Researcher: How can a nanobody cover a surface where greasy side chains lie among acidic ones, without leaving those charges buried and unpaired? The target is a toxin from Cyanobacteriota.

Target sequence: MTAQFRLTEPAIQDIEQIADYIARQSGLDRADRFLNKLDAKFAKIAQFPNLGRQRDEILPGLRSLPMDNYLILYMVIGQDVEIFRVVSGYRDLSVLFTDADD

Starting nanobody: QVQLQESGGGLVQAGGSLRLSCAASGRTFIARVMGWFRQAPGKEREFVATVNLSRDSIVYADFVKGRFTLSRDNAKNMVYLQMNSLKPEDTAVYYCGASITGSYSPSAEFYAYWGQGTQVTVSS

A model of the two together, with the target as the first chain:
């Protein structure tokens, strides 16, 4: 039995925007490699849900895991992982969970 | 955004064949998995077959293995479902779906993009 992950709508939008940016700046091959790497990281998080650093100071239950210049934000819900956001850098994480997102 | 358009549905007698097509357009490069689901009246959307676009690996639901064949044409951004030996219980609207991730359950909730569906009706 393999643990599962799922993506929130905001996470999907994050990934689309990042992939679009990479495709424009560095080409479709680079965007494809990014998406494959990200997917592999999601699978790793599902296998080892506690891999990411706890971020309860931002949102109770939140964890973060870095990948390149991005940060994967997720929660463990039951036996599954929910990917909340994929964002650039580590700064201003509290802004992501303000009135606009609530 | 990935836009999906199904075609090839119709009415066919039991034992007959149909070939469904799904044309992808827009940001097709973001799709990691494409596949087919179906929904009969009063039932939930049911997994039929999927292909992982990076590994070219295909998974079929148990009920369709051996009768349906999924194939694709990467140059045209097309995925096909060849349906043979059709039965009345195959009657449903068939949907093409696409996922932004390759590590997916065959559950419809993990698919971000959907077409409008194409009706398949198998008469006895």
């Amino acid at each position: 039995m393999t643990a599962q992950f799922r993506l929130t709508e905001p996470a999907i939008q994050d990934i689309e925007q990042i992939a679009d940016y990479i495709a424009r700046q560095s080409g479709l091959d680079r965007a494809d490699r990014f998406l494959n790497k990200l997917d592999a990281k999601f699978a790793k998080i599902a296998q080892f849900p506690n891999l990411g650093r706890q971020r309860d100071e931002i949102l109770p239950g939140l964890r973060s895991l870095p990948m390149d210049n991005y940060l994967i934000l997720y929660m463990v819900i039951g036996q599954d992982v929910e990917i909340f956001r994929v964002v650039s850098g580590y700064r201003d994480l509290s802004v992501l969970f303000t009135d606009a997102d609530d | 955004q990935v836009q999906l358009q199904e075609s090839g549905g119709g009415l066919v007698q039991a034992g007959g064949s149909l070939r469904l097509s799904c044309a992808a357009s827009g940001r097709t490069f973001i799709a990691r998995v494409m596949g087919w689901f179906r929904q009969a009246p009063g039932k939930e959307r049911e997994f039929v077959a999927t292909v992982n676009l990076s590994r070219d690996s295909i998974v079929y639901a148990d009920f369709v293995k051996g009768r349906f064949t999924l194939s694709r044409d990467n140059a045209k951004n097309m995925v096909y479902l060849q349906m043979n030996s059709l039965k009345p219980e195959d009657t449903a609207v068939y949907y093409c779906g696409a996922s932004i991730t390759g590590s997916y359950s065959p559950s419809a909730e993990f698919y971000a993009y959907w077409g409008q569906g194409t009706q398949v009706t198998v008469s006895s």

Modeller: All structures and outcomes here are computed predictions, with no laboratory measurement behind them. Numbering is sequential along each chain, not by an antibody scheme. The binder's CDR1 loop starts against target helices, around D20, D32 and L35. Its CDR3 loop spans the target's helical I12, E16 and D39 and a strand carrying F5 and L7. Each step is compared with the baseline, the best design so far.

Researcher: What does A112H in CDR3 do?

Modeller: It scores far above the start and becomes the baseline. Both alanine and histidine rest against target I12, while binder I100 loses its contact there. The larger ring may cover I12 better, but the contacts don't explain so large a gain.

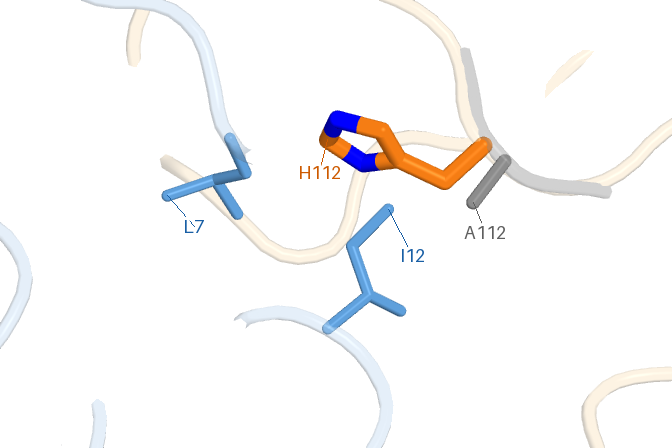
A112H beside target L7 and I12, with the old side chain gray, the new one orange and target residues blue. Only one of the repeated predictions is pictured each time, with dashes for its possible hydrogen bonds; only those that persist from model to model count as bonds in the text.

Researcher: And R32E in CDR1 with I100N in CDR3?

Modeller: The pair scores far below the baseline, with no reliable placement. Binder R32 had a salt bridge to target D32, a hydrogen bond to N36 and packing against L35. Glutamate would probably repel D32, while asparagine offers target I15 a polar partner instead of isoleucine. Either could be responsible.

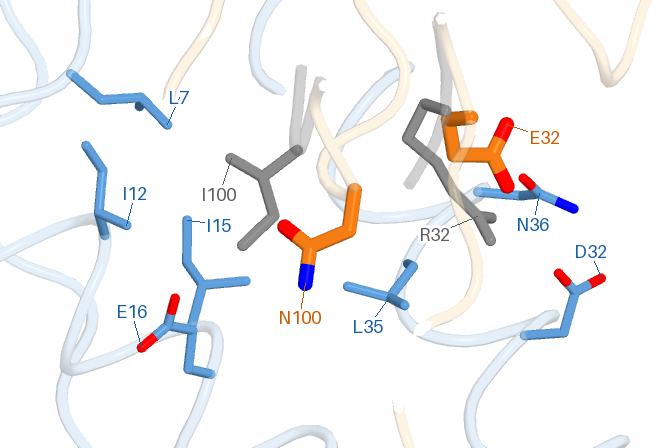
I100N and R32E overlaid on the earlier pose, near target I15, D32, L35 and N36.

Researcher: What about R27Q, R32G, S105G and Y113Q?

Modeller: They fall far below the baseline, and the pose is uncertain. Three partners of target acids are replaced together: R27 for D20, R32 for D32 and Y113 for E16. Binder S105 only grazed target Q4, so losing the acid pairings seems the likelier cause.

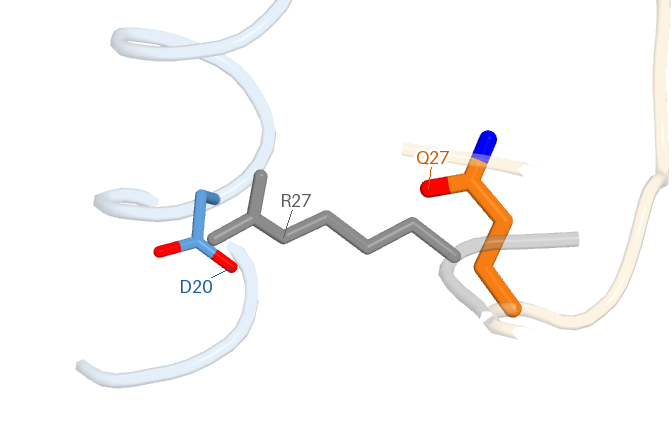
R27Q overlaid on the earlier pose, beside target D20.

Researcher: How do G102T and Y104D in CDR3 fare?

Modeller: This step scores above the baseline, and both are kept. Threonine preserves the backbone hydrogen bond to target D39 and adds another hydrogen bond and packing there. Binder D104 meets target T2, where tyrosine had no stable partner. Binder I100 gains target L7 and I12, and R32 bonds to the target D32 backbone, though T101 and S103 lose some strand packing. Neither mutation can take sole credit.

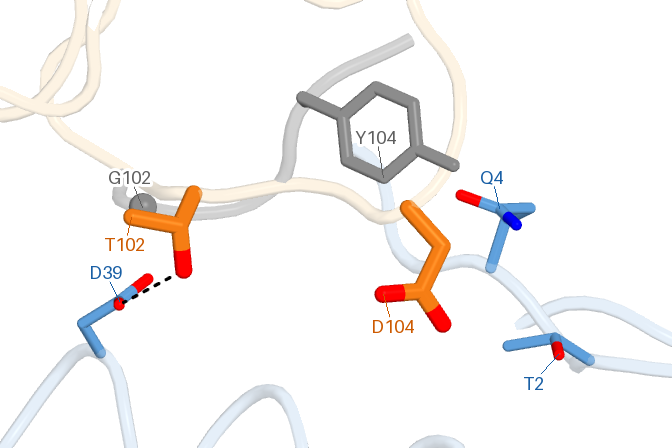
G102T and Y104D with target T2, Q4 and D39.

Researcher: What happens with I100L?

Modeller: It scores about level with the baseline, so isoleucine stays. Leucine touches the same target L7, I12 and I15, suggesting that this hydrophobic patch accepts either shape.

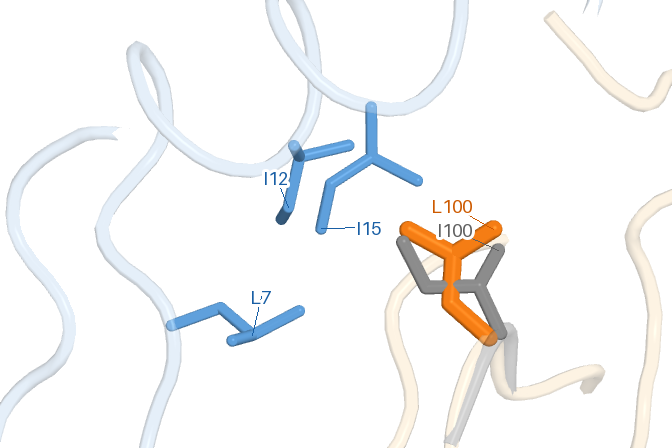
I100L among target L7, I12 and I15.

Researcher: And S54V in CDR2 with S103Y in CDR3?

Modeller: Together they score below the baseline. Valine just brushes target N36, where serine had no lasting contact. Tyrosine trades a hydrogen bond to target Q4 for packing against Q4, F5 and A46, and binder R32 loses its bond to the target backbone. The added packing apparently doesn't repay the losses.

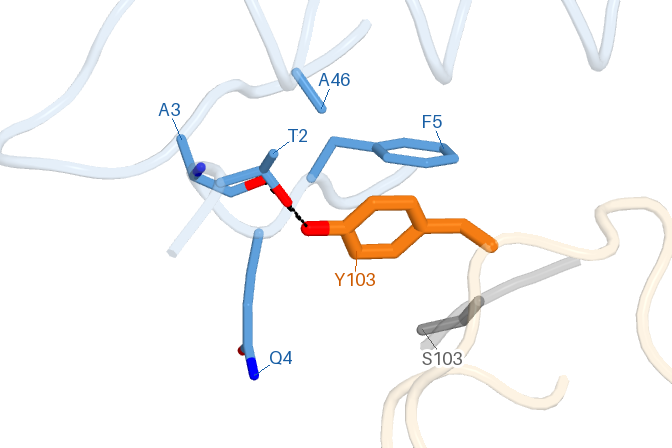
S103Y near target Q4, F5 and A46.

Researcher: What does S103Y do alone?

Modeller: It also scores below the baseline. The tyrosine lies against target T2, F5 and A46 and hydrogen-bonds to the A3 backbone, but the Q4 bond again disappears. That loss may matter, though the contacts don't settle why.

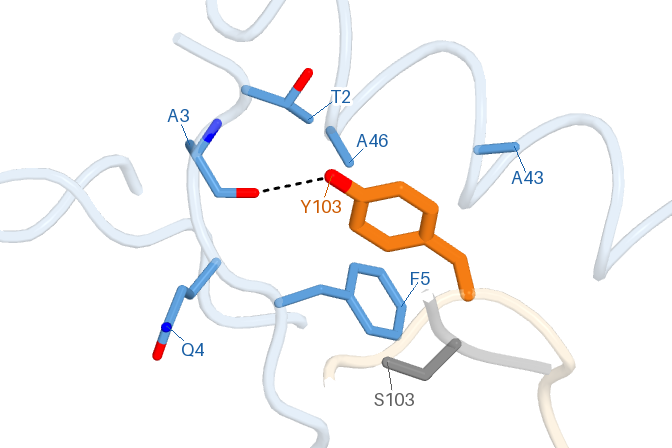
S103Y with target T2, A3, F5 and A46.

Researcher: Suppose the mutations are I30S, R32K, T102Y and Y113W.

Modeller: That design lands far below the baseline and has no dependable pose. Serine shrinks a hydrophobic partner of target L35, lysine keeps the charge facing D32 but lacks arginine's spread of hydrogen-bond donors, and bulkier rings replace the partners of D39 and E16. Their effects can't be separated.

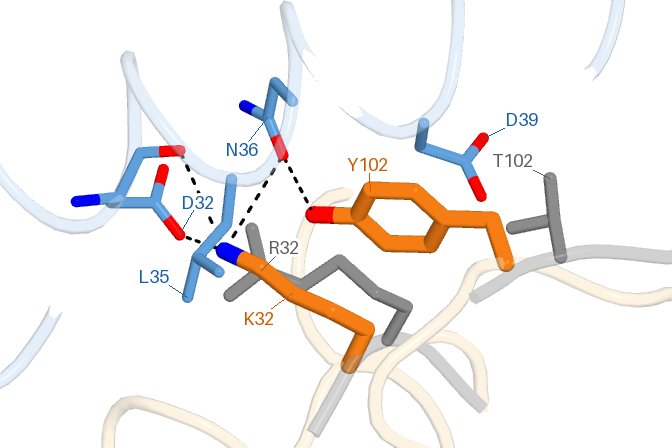
R32K and T102Y overlaid on the earlier pose, near target D32, L35, N36 and D39.

Researcher: How about I30W, I100Q, D104S and S105A?

Modeller: These score far below the baseline too. Binder position 30 leaves target L35 for E16 and D20. Glutamine at 100 hydrogen-bonds to target E16 and the I12 backbone but loses L7. Binder S104 gives up target T2, and A105 makes a backbone bond to Q4. New polar bonds may be poor compensation for lost hydrophobic packing.

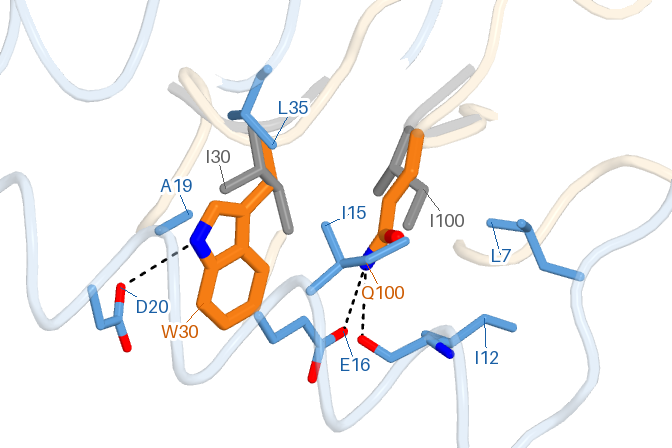
I100Q and I30W with target L7, I12, E16, D20 and L35.

Researcher: And R32S with Y113M?

Modeller: The result is far below the baseline, without a trustworthy pose. Serine cannot reproduce arginine's salt bridge to target D32, and methionine lacks tyrosine's hydroxyl for E16. Every step replacing binder R32 has unsettled the pose, although always alongside other mutations.

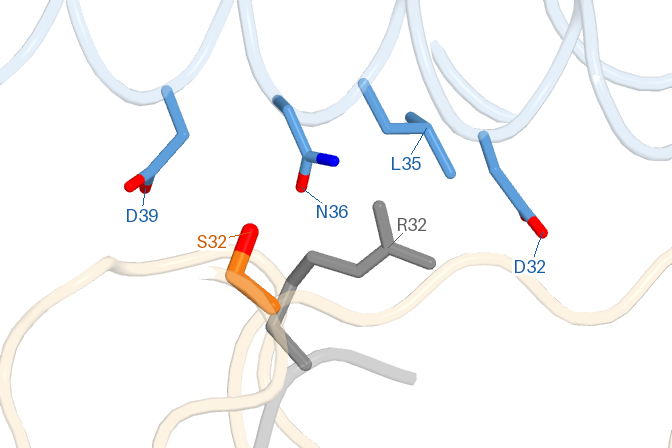
R32S overlaid on the earlier pose, near target D32, L35 and N36.

Researcher: What comes of S54V, S103Y, S105P and F110Q?

Modeller: This combination scores above the baseline, and all four carry forward. Binder V54 packs against target N36, while Y103 meets F5, A46 and the A3 backbone. Q110 replaces phenylalanine's packing against target Q4 and R6 with a hydrogen bond to the F5 backbone, and P105 has no stable contact. Binder T101 loses target F5, and E109 loses its salt bridge to R6. Since the first two mutations scored below this same baseline, S105P, F110Q or both make the difference, perhaps by stiffening the loop or securing the strand.

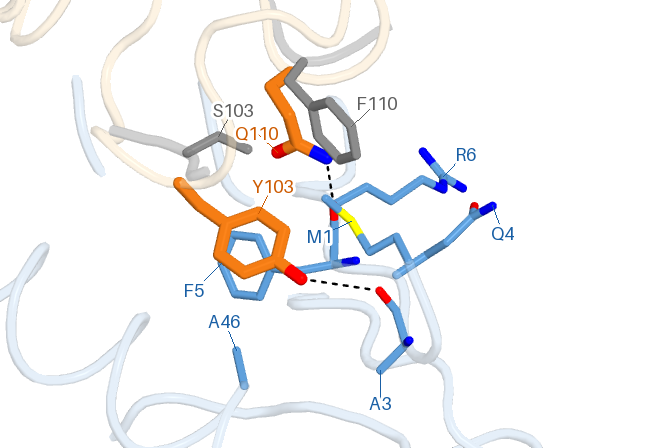
S103Y and F110Q with target A3, F5, R6 and A46.

Researcher: What does T101V do in CDR3?

Modeller: It drops below the baseline. Valine is similar in size and packs against target F5 and F42, but loses the hydrogen bond to D39. The hydroxyl seems more valuable than that packing.

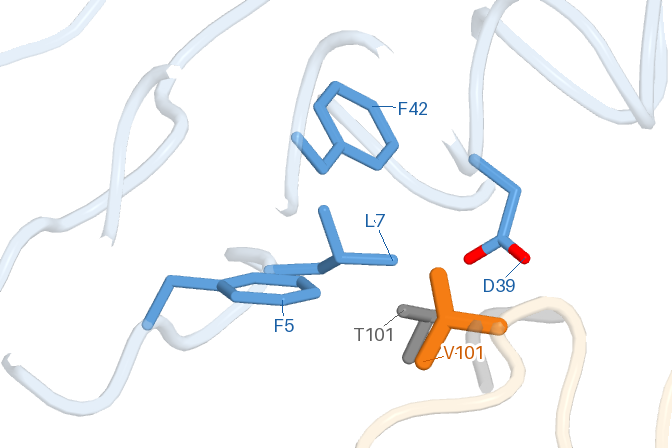
T101V among target F5, L7, D39 and F42.

Researcher: And I30L, Y103F, P106R and Q110S?

Modeller: The set scores below the baseline. Binder F103 keeps target F5 and A46 but cannot bond to the A3 backbone, and S110 loses the F5 backbone bond. Binder L30 adds target E16, F29 loses A23, and position 106 still has no steady partner. The two missing backbone bonds are a plausible cause.

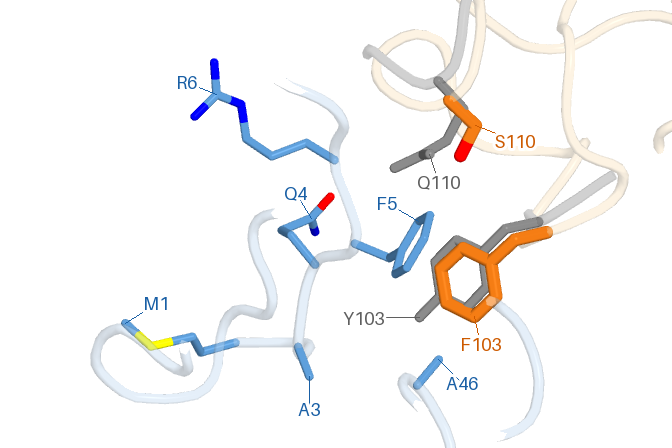
Y103F and Q110S near target A3, F5 and A46.

Researcher: How does T102I compare?

Modeller: It scores far below the baseline. Isoleucine retains the backbone bond and packing at target D39 but loses the side-chain hydrogen bond, probably leaving that acid covered and less well paired. Other contacts shift too: binder Y103 gains target Q4 and loses A46, and R32 loses its bond to the D32 backbone.

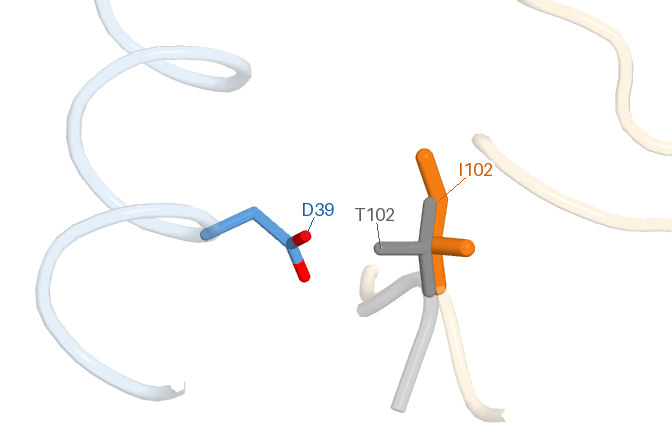
T102I beside target D39.

Researcher: What about Y113W alone?

Modeller: It roughly ties with the baseline, and tyrosine stays. Tryptophan loses the hydrogen bond to target E16 but packs against E16 and I12, while binder I100 loses L7 and I12. Gains and losses may cancel.

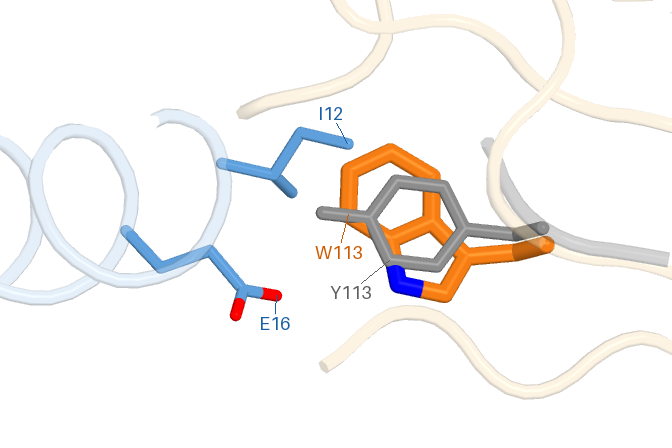
Y113W with target I12 and E16.

Researcher: And I30L with I100L?

Modeller: The pair scores below the baseline. Both leucines keep the old hydrophobic partners and L30 adds target E16, but binder R32 loses its bond to the D32 backbone. I100L was neutral on an earlier baseline, which tentatively points to I30L.

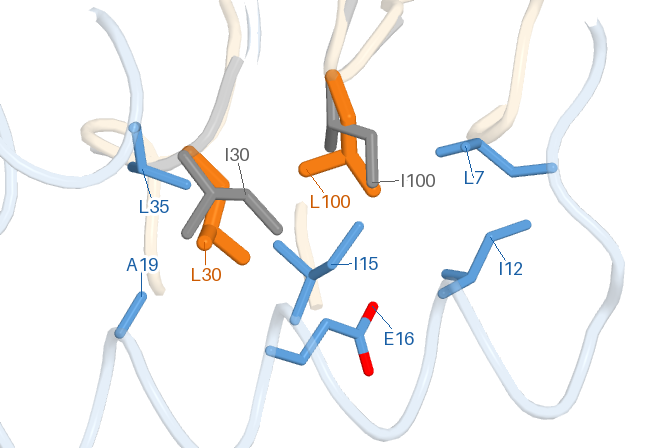
I100L and I30L with target L7, I12, I15, E16 and L35.

Researcher: Which design is best overall?

Modeller: The one carrying S54V, G102T, S103Y, Y104D, S105P, F110Q and A112H. It scores far above the start, with a confidently predicted interface.

Final sequence: QVQLQESGGGLVQAGGSLRLSCAASGRTFIARVMGWFRQAPGKEREFVATVNLVRDSIVYADFVKGRFTLSRDNAKNMVYLQMNSLKPEDTAVYYCGASITTYDPPSAEQYHYWGQGTQVTVSS

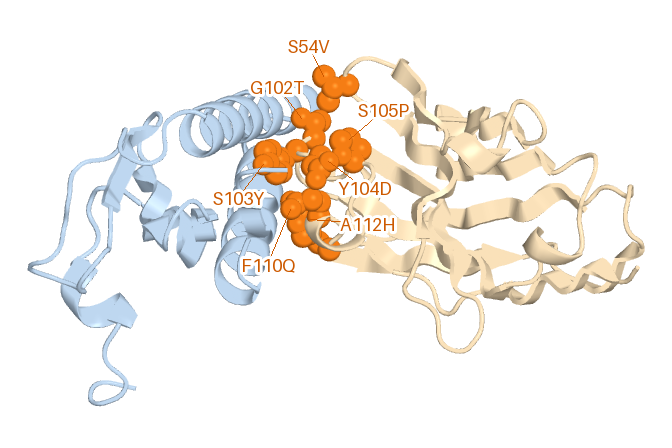
The final complex, with the target pale blue, the binder pale orange and side chains that differ from the start as orange spheres.

Researcher: So what does this target want from a binder?

Modeller: The predictions favor small hydroxyl-bearing side chains facing target D39, namely threonines at binder 101 and 102, and histidine at 112 against target I12. Single mutations support all three. They also favor isoleucine or leucine at 100 on the target's L7, I12 and I15, and accept tyrosine or tryptophan at 113 beside E16.

Combined mutations suggest keeping binder R32 against target D32 and N36, and I30 against L35. Binder R27 pairs with target D20 and F29 covers a helical hydrophobic patch, though neither is tested alone. Tyrosine at 103 is favored only in the combination including P105 and Q110, where it and Q110 bond to the target backbone. The predictions argue against removing the hydroxyls beside D39, replacing R32, or putting polar groups on the hydrophobic patches, and extra packing is no guarantee of a better design.